The target is a CopG family transcriptional regulator from Gammaproteobacteria.

Target sequence: MPNKTKVSFAVPTNLKNELQEHVIKDGYGLRGKSKWISEAVESLFEYNEFLELISYSDEMYGFDQIETAVLDYSLKHKLDKAVVEIRKEFPTLEGVKSRIMRTAVLQRILRS

Starting nanobody, numbered sequentially along its chain: EVQLVESGGGLVQAGGSLRLSCVASGIISGLIFMAWYRQPPGNERDWVATIIYKSTDYADSVKGRFTVSRDNAKNTLYLQMNSLEPEDTATYYCWDPQRSIWGQGTLVTVSS

The two are predicted to dock like this:
């Protein structure tokens, strides 16, 4: 039952490399990247200070790569709602979707 | 440019305590996404603790004994280590994954 959609986001080269290494290290293999990222996004949404945390990710350096993940529609819906909420709270914040996705990856890397 | 410098390591008897410091230079938004790792002699680096904004997480082997904290005014991350065991002997590193930098490490030796 293919209720999935592709999400692309900008990443620094260093974060992309760390992501690839951790996907393998965590036993997901080369084909498990989207599952790994999906789990990272779900765990980020459980974070109590989510909105404030996202505002700090504008300190990341360089966005010279593109990463892609396939998400379930239910998770994509949560992501879209989060983008709307963040834009209301921080109306000058740019690239909110990509910021959420990078932060999800980053926070999971920091826990492995 | 950003540098991380750990300090506070040394020789301590089992059951003792140490507080490690990681001082960051050149960080604009503070130490929001940081981790402590350790490398026991002859082994790989192991995750110890993570701080993500107001949230902390710990490896099972140190949970309840180690506490990470942050002082943004001093650009300093702390690792309070209590009830030290010989198995805690390692070089301890702080890590900033956003900038992909490690500190130089500080050696902790726990003797019986």
């Amino acid at each position: 039952m293919p209720n999935k959609t592709k999400v692309s986001f900008a990443v620094p080269t260093n974060l992309k490399n760390e992501l690839q290494e951790h996907v393998i290290k965590d036993g997901y293999g080369l084909r498990g990247k989207s599952k790994w990222i999906s789990e990272a996004v779900e765990s980020l949404f459980e974070y109590n200070e989510f909105l404030e945390l996202i505002s700090y990710s504008d300190e990341m350096y360089g966005f010279d790569q593109i990463e892609t993940a396939v998400l379930d529609y239910s998770l994509k819906h949560k992501l879209d709602k989060a983008v709307v909420e963040i834009r209301k709270e921080f109306p000058t914040l740019e690239g909110v979707k990509s910021r959420i996705m990078r932060t999800a990856v980053l926070q999971r890397i920091l826990r492995s | 440019e950003v540098q991380l410098v750990e300090s506070g390591g040394g020789l301590v008897q089992a059951g003792g305590s140490l507080r490690l410091s990681c001082v960051a230079s050149g960080i604009i938004s503070g130490l929001i996404f940081m981790a402590w790792y350790r490398q026991p002699p002859g082994n790989e680096r192991d995750w110890v603790a993570t701080i993500i904004y107001k949230s902390t997480d710990y490896a099972d082997s140190v949970k309840g004994r180690f506490t990470v904290s942050r002082d943004n005014a001093k650009n300093t991350l702390y690792l309070q280590m209590n009830s030290l065991e010989p198995e805690d002997t390692a070089t301890y590193y702080c890590w900033d994954p956003q900038r992909s930098i490690w500190g130089q490490g500080t050696l902790v030796t726990v003797s019986s």

Every structure and binding outcome here is predicted by computation, and none is measured.

## Candidate 1

Q: Is the nanobody with I52T and Y53F in CDR2 predicted to bind better than its parent sequence, the starting design?

A: No, far worse. Binder I52 rests against target Y47, L53, Q107, L110 and R111, while binder Y53 hydrogen-bonds to target E52. Threonine offers less hydrophobic surface and phenylalanine lacks the hydroxyl. Either could matter, but no reliable complex emerges to inspect.

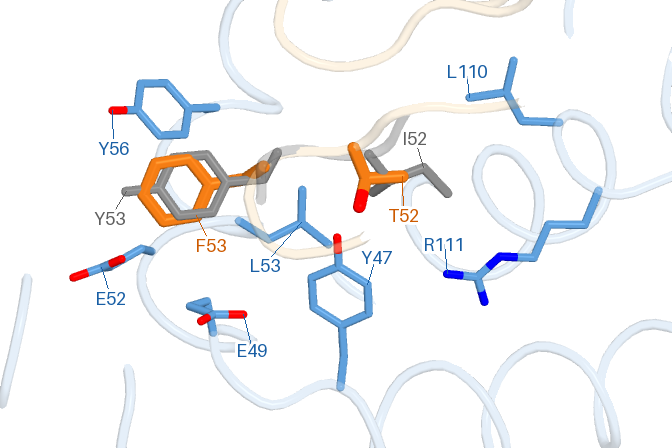
I52T and Y53F overlaid on the parent's pose near target L53 and E52, with old side chains gray, new ones orange and target residues blue. Each close-up shows one of several predicted models, with close polar atoms joined by dashes; the description keeps to bonds found in a majority of the models.

## Candidate 2

Q: Which way does predicted binding move with I52L and Y53L?

A: Downward. Binder L52 gains a backbone hydrogen bond to target Y47 but loses Q107, L110 and R111. The leucine at binder position 53 cannot hydrogen-bond to target E52 as tyrosine does. Either loss may contribute.

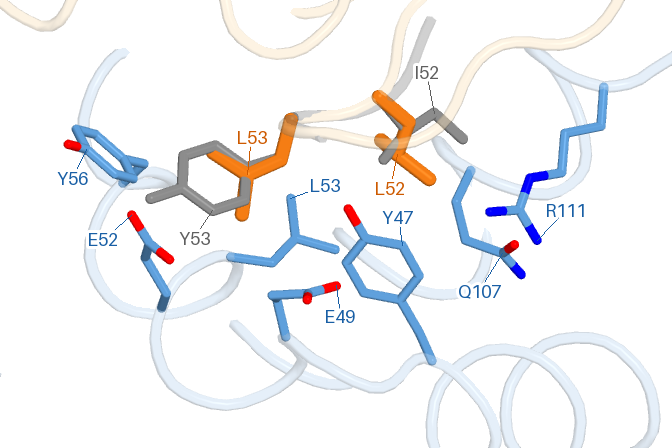
I52L and Y53L near target Y47, E52 and L53.

## Candidate 3

Q: How would you describe the predicted impact of F33W in CDR1?

A: Strongly negative. Binder F33 sits against target L53, T103, L106 and L110. Tryptophan may be too bulky for this largely hydrophobic patch, though its placement is uncertain.

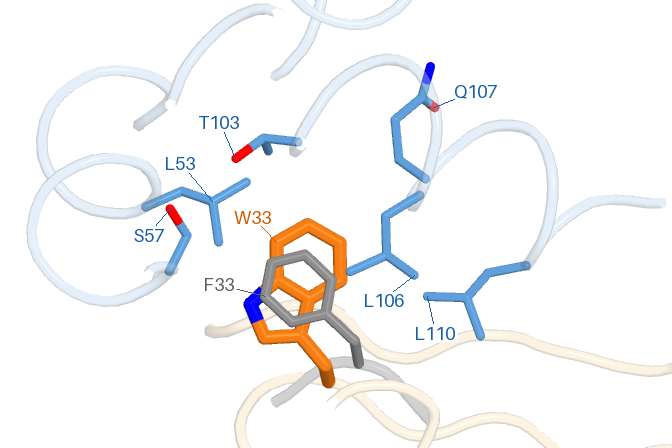
F33W near target L53, L106 and L110.

## Candidate 4

Q: Would you expect Y53G, with P97L in CDR3, to help the nanobody engage the target?

A: Yes, it should help. Binder L97 keeps proline's contacts with target L106 and L110 and adds L15 and E18. Binder G53 gives up the bond to target E52 and only grazes Y56. The nanobody shifts, moving its F33 from target L53 and T103 toward Y56 and E59.

Added hydrophobic contact and room to settle could both contribute. Both replacements enter the parent sequence.

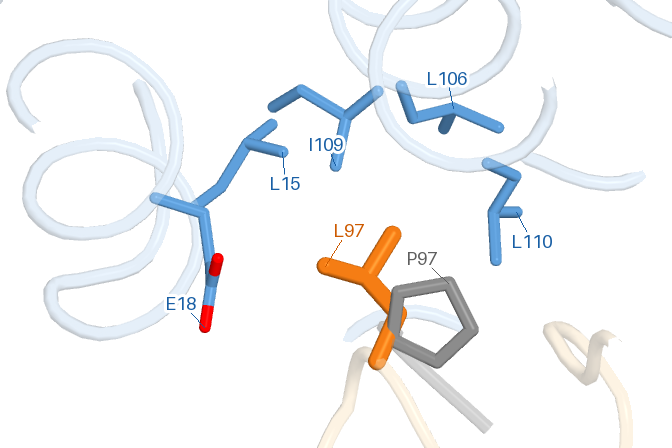
P97L near target L15, E18, L106 and L110.

## Candidate 5

Q: With F33Y and D57V in CDR2, is predicted binding increased, decreased or unchanged?

A: Greatly decreased. Binder Y33 hydrogen-bonds to the backbone of target Y56 and S57 but loses E59 and M60. Binder V57 still touches target R111, without aspartate's salt bridge. The new bonds apparently cannot offset the losses.

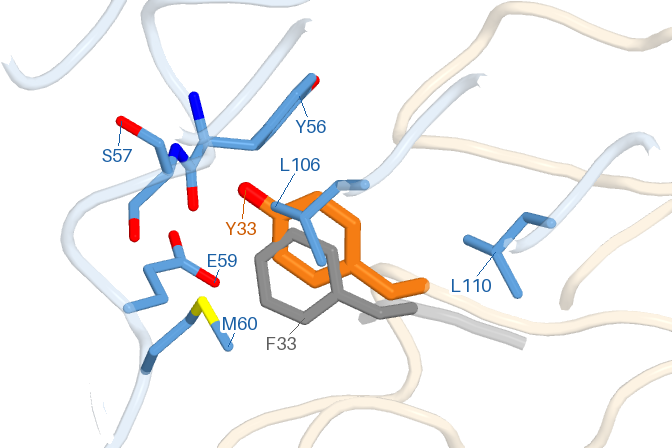
F33Y near target Y56, S57, E59 and M60.

## Candidate 6

Q: Is the I52M version predicted to bind better than the parent sequence?

A: No, much worse. Methionine retains target L53, Q107 and L110 but loses Y56 and L106, and binder K54 loses its backbone hydrogen bond to target Y56. This single replacement suggests that isoleucine's compact, branched shape matters beyond hydrophobicity alone.

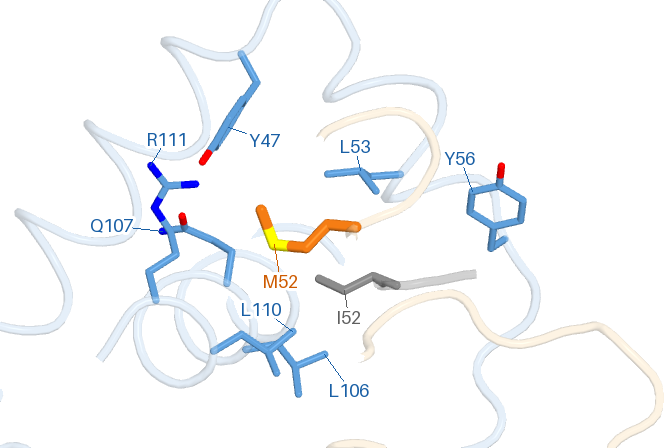
I52M near target L53, Y56, L106 and L110.

## Candidate 7

Q: Where does predicted binding go with F33P and D57Y?

A: Sharply downward, with no dependable binding arrangement. The pair removes the binder's ring against target Y56, E59, M60, L106 and L110, along with the charge that pairs with target R111. Their separate costs are unknown.

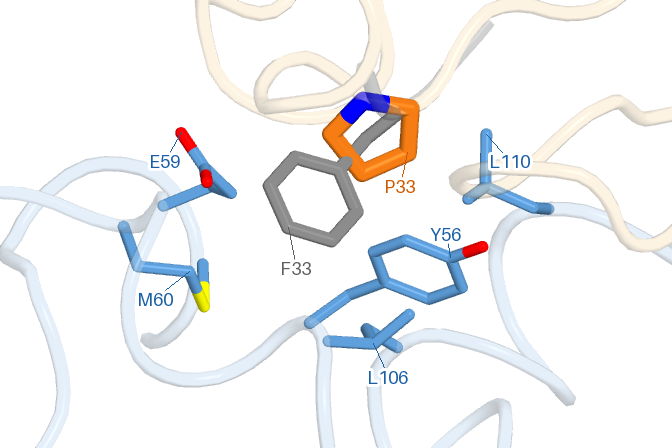
F33P overlaid on the parent's pose near target Y56, M60 and L106.

## Candidate 8

Q: What impact is S55T in CDR2 predicted to have?

A: A negligible one. Serine touches target L53, and threonine's extra methyl extends contact to E49 and E52. That brings no clear benefit, so the parent sequence keeps serine.

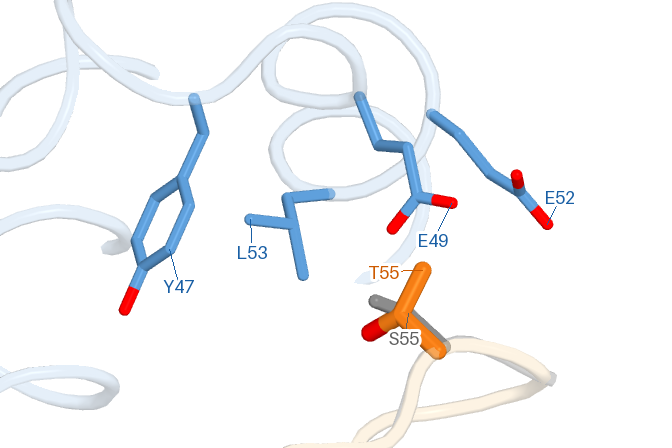
S55T near target E49, E52 and L53.

## Candidate 9

Q: Should T50D and I52Y, both in CDR2, help engagement?

A: No, they are expected to hinder it severely. Binder D50 gains a salt bridge with target R111 but loses threonine's contact and backbone hydrogen bond with L110. Binder Y52 hydrogen-bonds to target T103 and loses Q107. Charge beside a leucine or crowding by the ring may outweigh the new bonds.

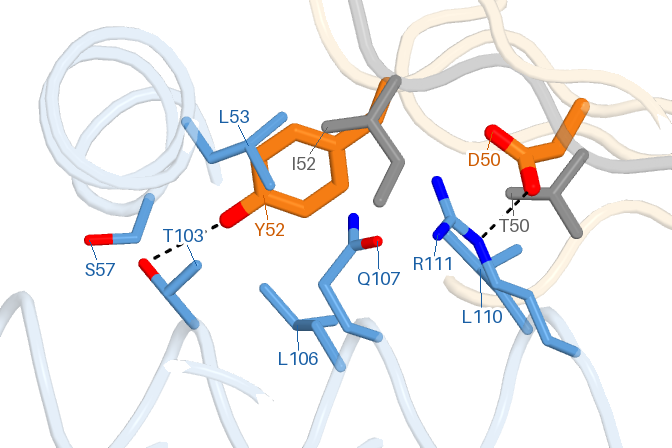
T50D and I52Y near target T103, L110 and R111.

## Candidate 10

Q: How would you classify the predicted effect of I32L in CDR1?

A: Essentially unchanged. Leucine keeps target E59 and lets go of Y56, suggesting that this contact is dispensable. The parent sequence retains isoleucine.

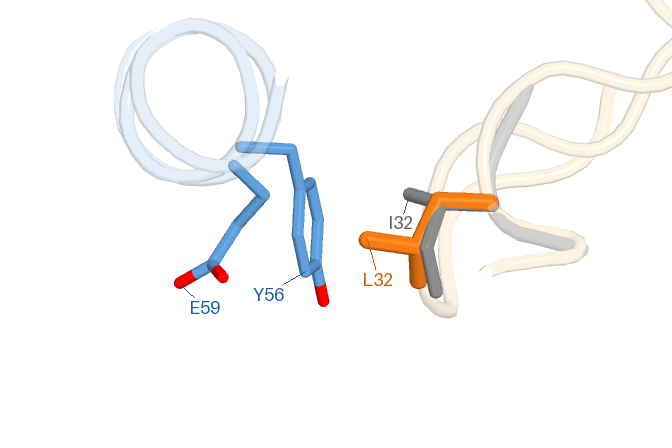
I32L near target Y56 and E59.

## Candidate 11

Q: Do I32V and A35F, both in CDR1, make a better predicted binder?

A: No, a far poorer one that cannot be reliably placed. Valine shortens the side chain beside target Y56 and E59, while phenylalanine adds bulk where alanine just brushes target L110. Crowding at binder position 35 is plausible, but is not tested alone.

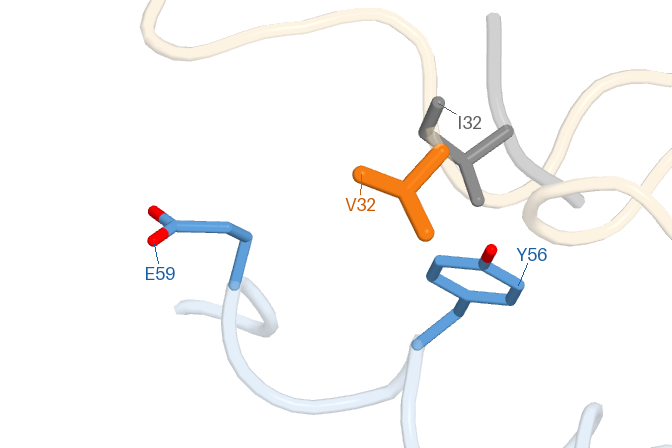
I32V near target Y56 and E59.

## Candidate 12

Q: In which direction do F33R and S100R in CDR3 move predicted binding?

A: Steeply downward, leaving the complex uncertain. Binder F33 contacts target M60, L106 and L110, which seem poor partners for a charge. Binder S100 only skims target N14 and E18, so arginine's role there is unclear.

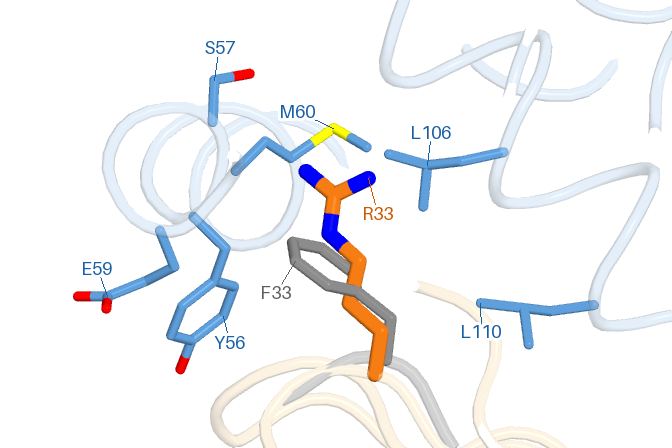
F33R overlaid on the parent's pose near target M60, L106 and L110.

## Candidate 13

Q: What is the expected impact of T50Y and G53P?

A: Very negative. Binder Y50 hydrogen-bonds to target Q107 in place of threonine's bond to the L110 backbone. Binder P53 meets target Y56 and E59, while neighboring binder I52 loses target L106 and Q107. Added bulk or a stiffer loop may displace it.

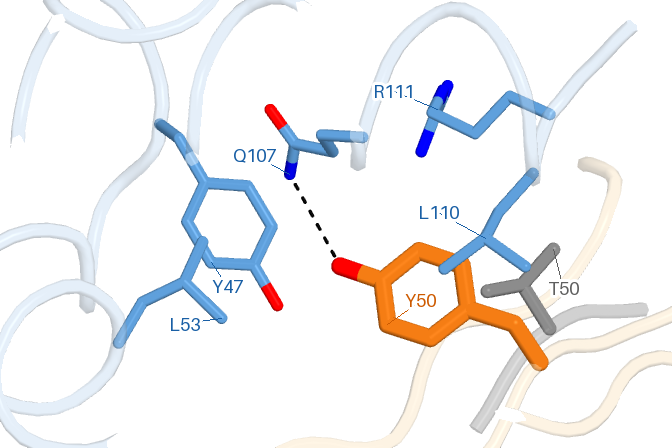
T50Y near target Q107, L110 and R111.

## Candidate 14

Q: Would you expect A35G and Q98L in CDR3 to aid engagement?

A: Yes, they should. Binder L98 keeps glutamine's backbone hydrogen bond to target N14 and its contact with Y61, then adds P12 and M60. Binder G35, like alanine, hardly reaches target L110. Leucine's nonpolar contacts offer a plausible explanation, although neither replacement is isolated. Both join the parent sequence.

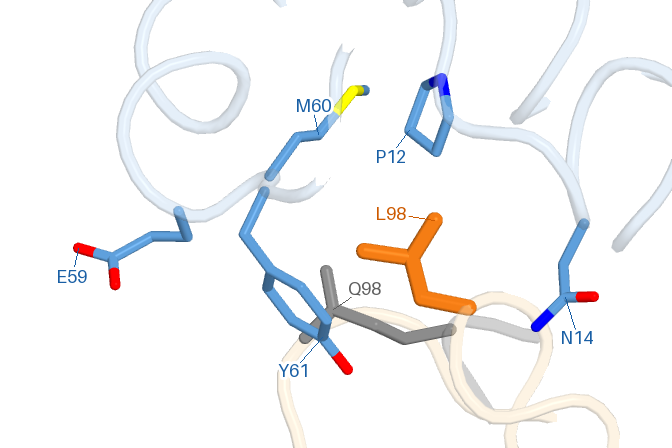
Q98L near target P12, N14, M60 and Y61.

## Candidate 15

Q: Does S55V increase, decrease or preserve predicted binding?

A: It increases it. Serine is now only in faint contact with target E49 and L53, whereas valine nestles against both and E52. The gain comes despite binder W47 and T50 losing hydrogen bonds to the target L110 backbone.

Threonine reaches the same residues without benefit, so a fully nonpolar side chain may be what counts, though the two are tried in different parents. S55V is carried forward.

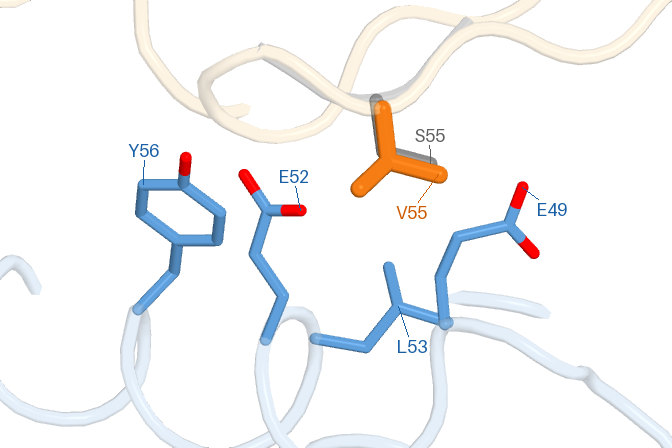
S55V near target E49, E52 and L53.

## Candidate 16

Q: Is the G53R version predicted to outdo the parent sequence?

A: No, it is poorer. Arginine leans on target Y56 and forms a salt bridge with E59, but binder I32, F33 and K54 all lose their contacts with target Y56. Glycine probably leaves room for those neighbors to approach.

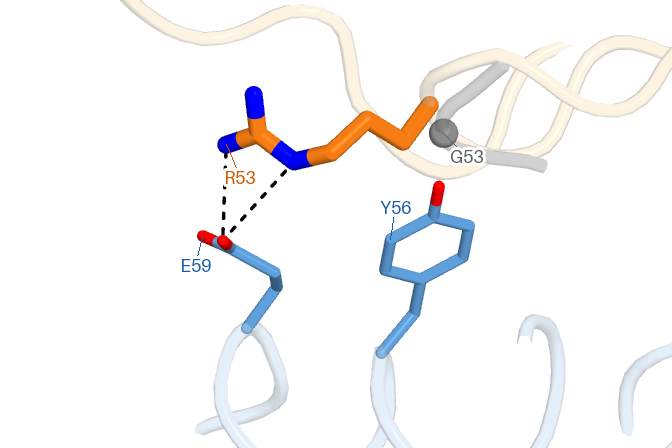
G53R near target Y56 and E59.

## What the predictions favor

The best design is candidate 15, carrying A35G, Y53G, S55V, P97L and Q98L. It is predicted to bind far better than the start, with a confidently modelled interface.

Final sequence: EVQLVESGGGLVQAGGSLRLSCVASGIISGLIFMGWYRQPPGNERDWVATIIGKVTDYADSVKGRFTVSRDNAKNTLYLQMNSLEPEDTATYYCWDLLRSIWGQGTLVTVSS

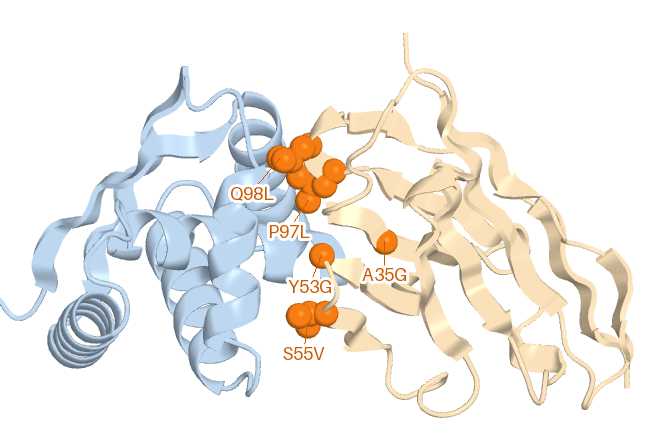
The final complex, with the target pale blue, the binder pale orange and side chains that differ from the start as orange spheres.

The predictions favor closely fitting hydrophobic side chains against the target's helical surface around L53, Y56, L106 and L110. Binder F33 and I52 appear central: every candidate replacing either fares worse, including the single replacements F33W and I52M. Binder W95 and L97 cover target I109 and L110, L98 reaches target P12, M60 and Y61, and V55 supplies a small nonpolar group beside target L53.

The favored design also keeps T50 against target L110, an acidic D57 opposite target R111, and glycines at binder positions 35 and 53, although only G53 is tested alone. Binder position 32 accepts isoleucine or leucine.

The predictions argue against extra bulk at binder positions 35, 50 and 53, and against buying a hydrogen bond or salt bridge at the cost of the surrounding fit.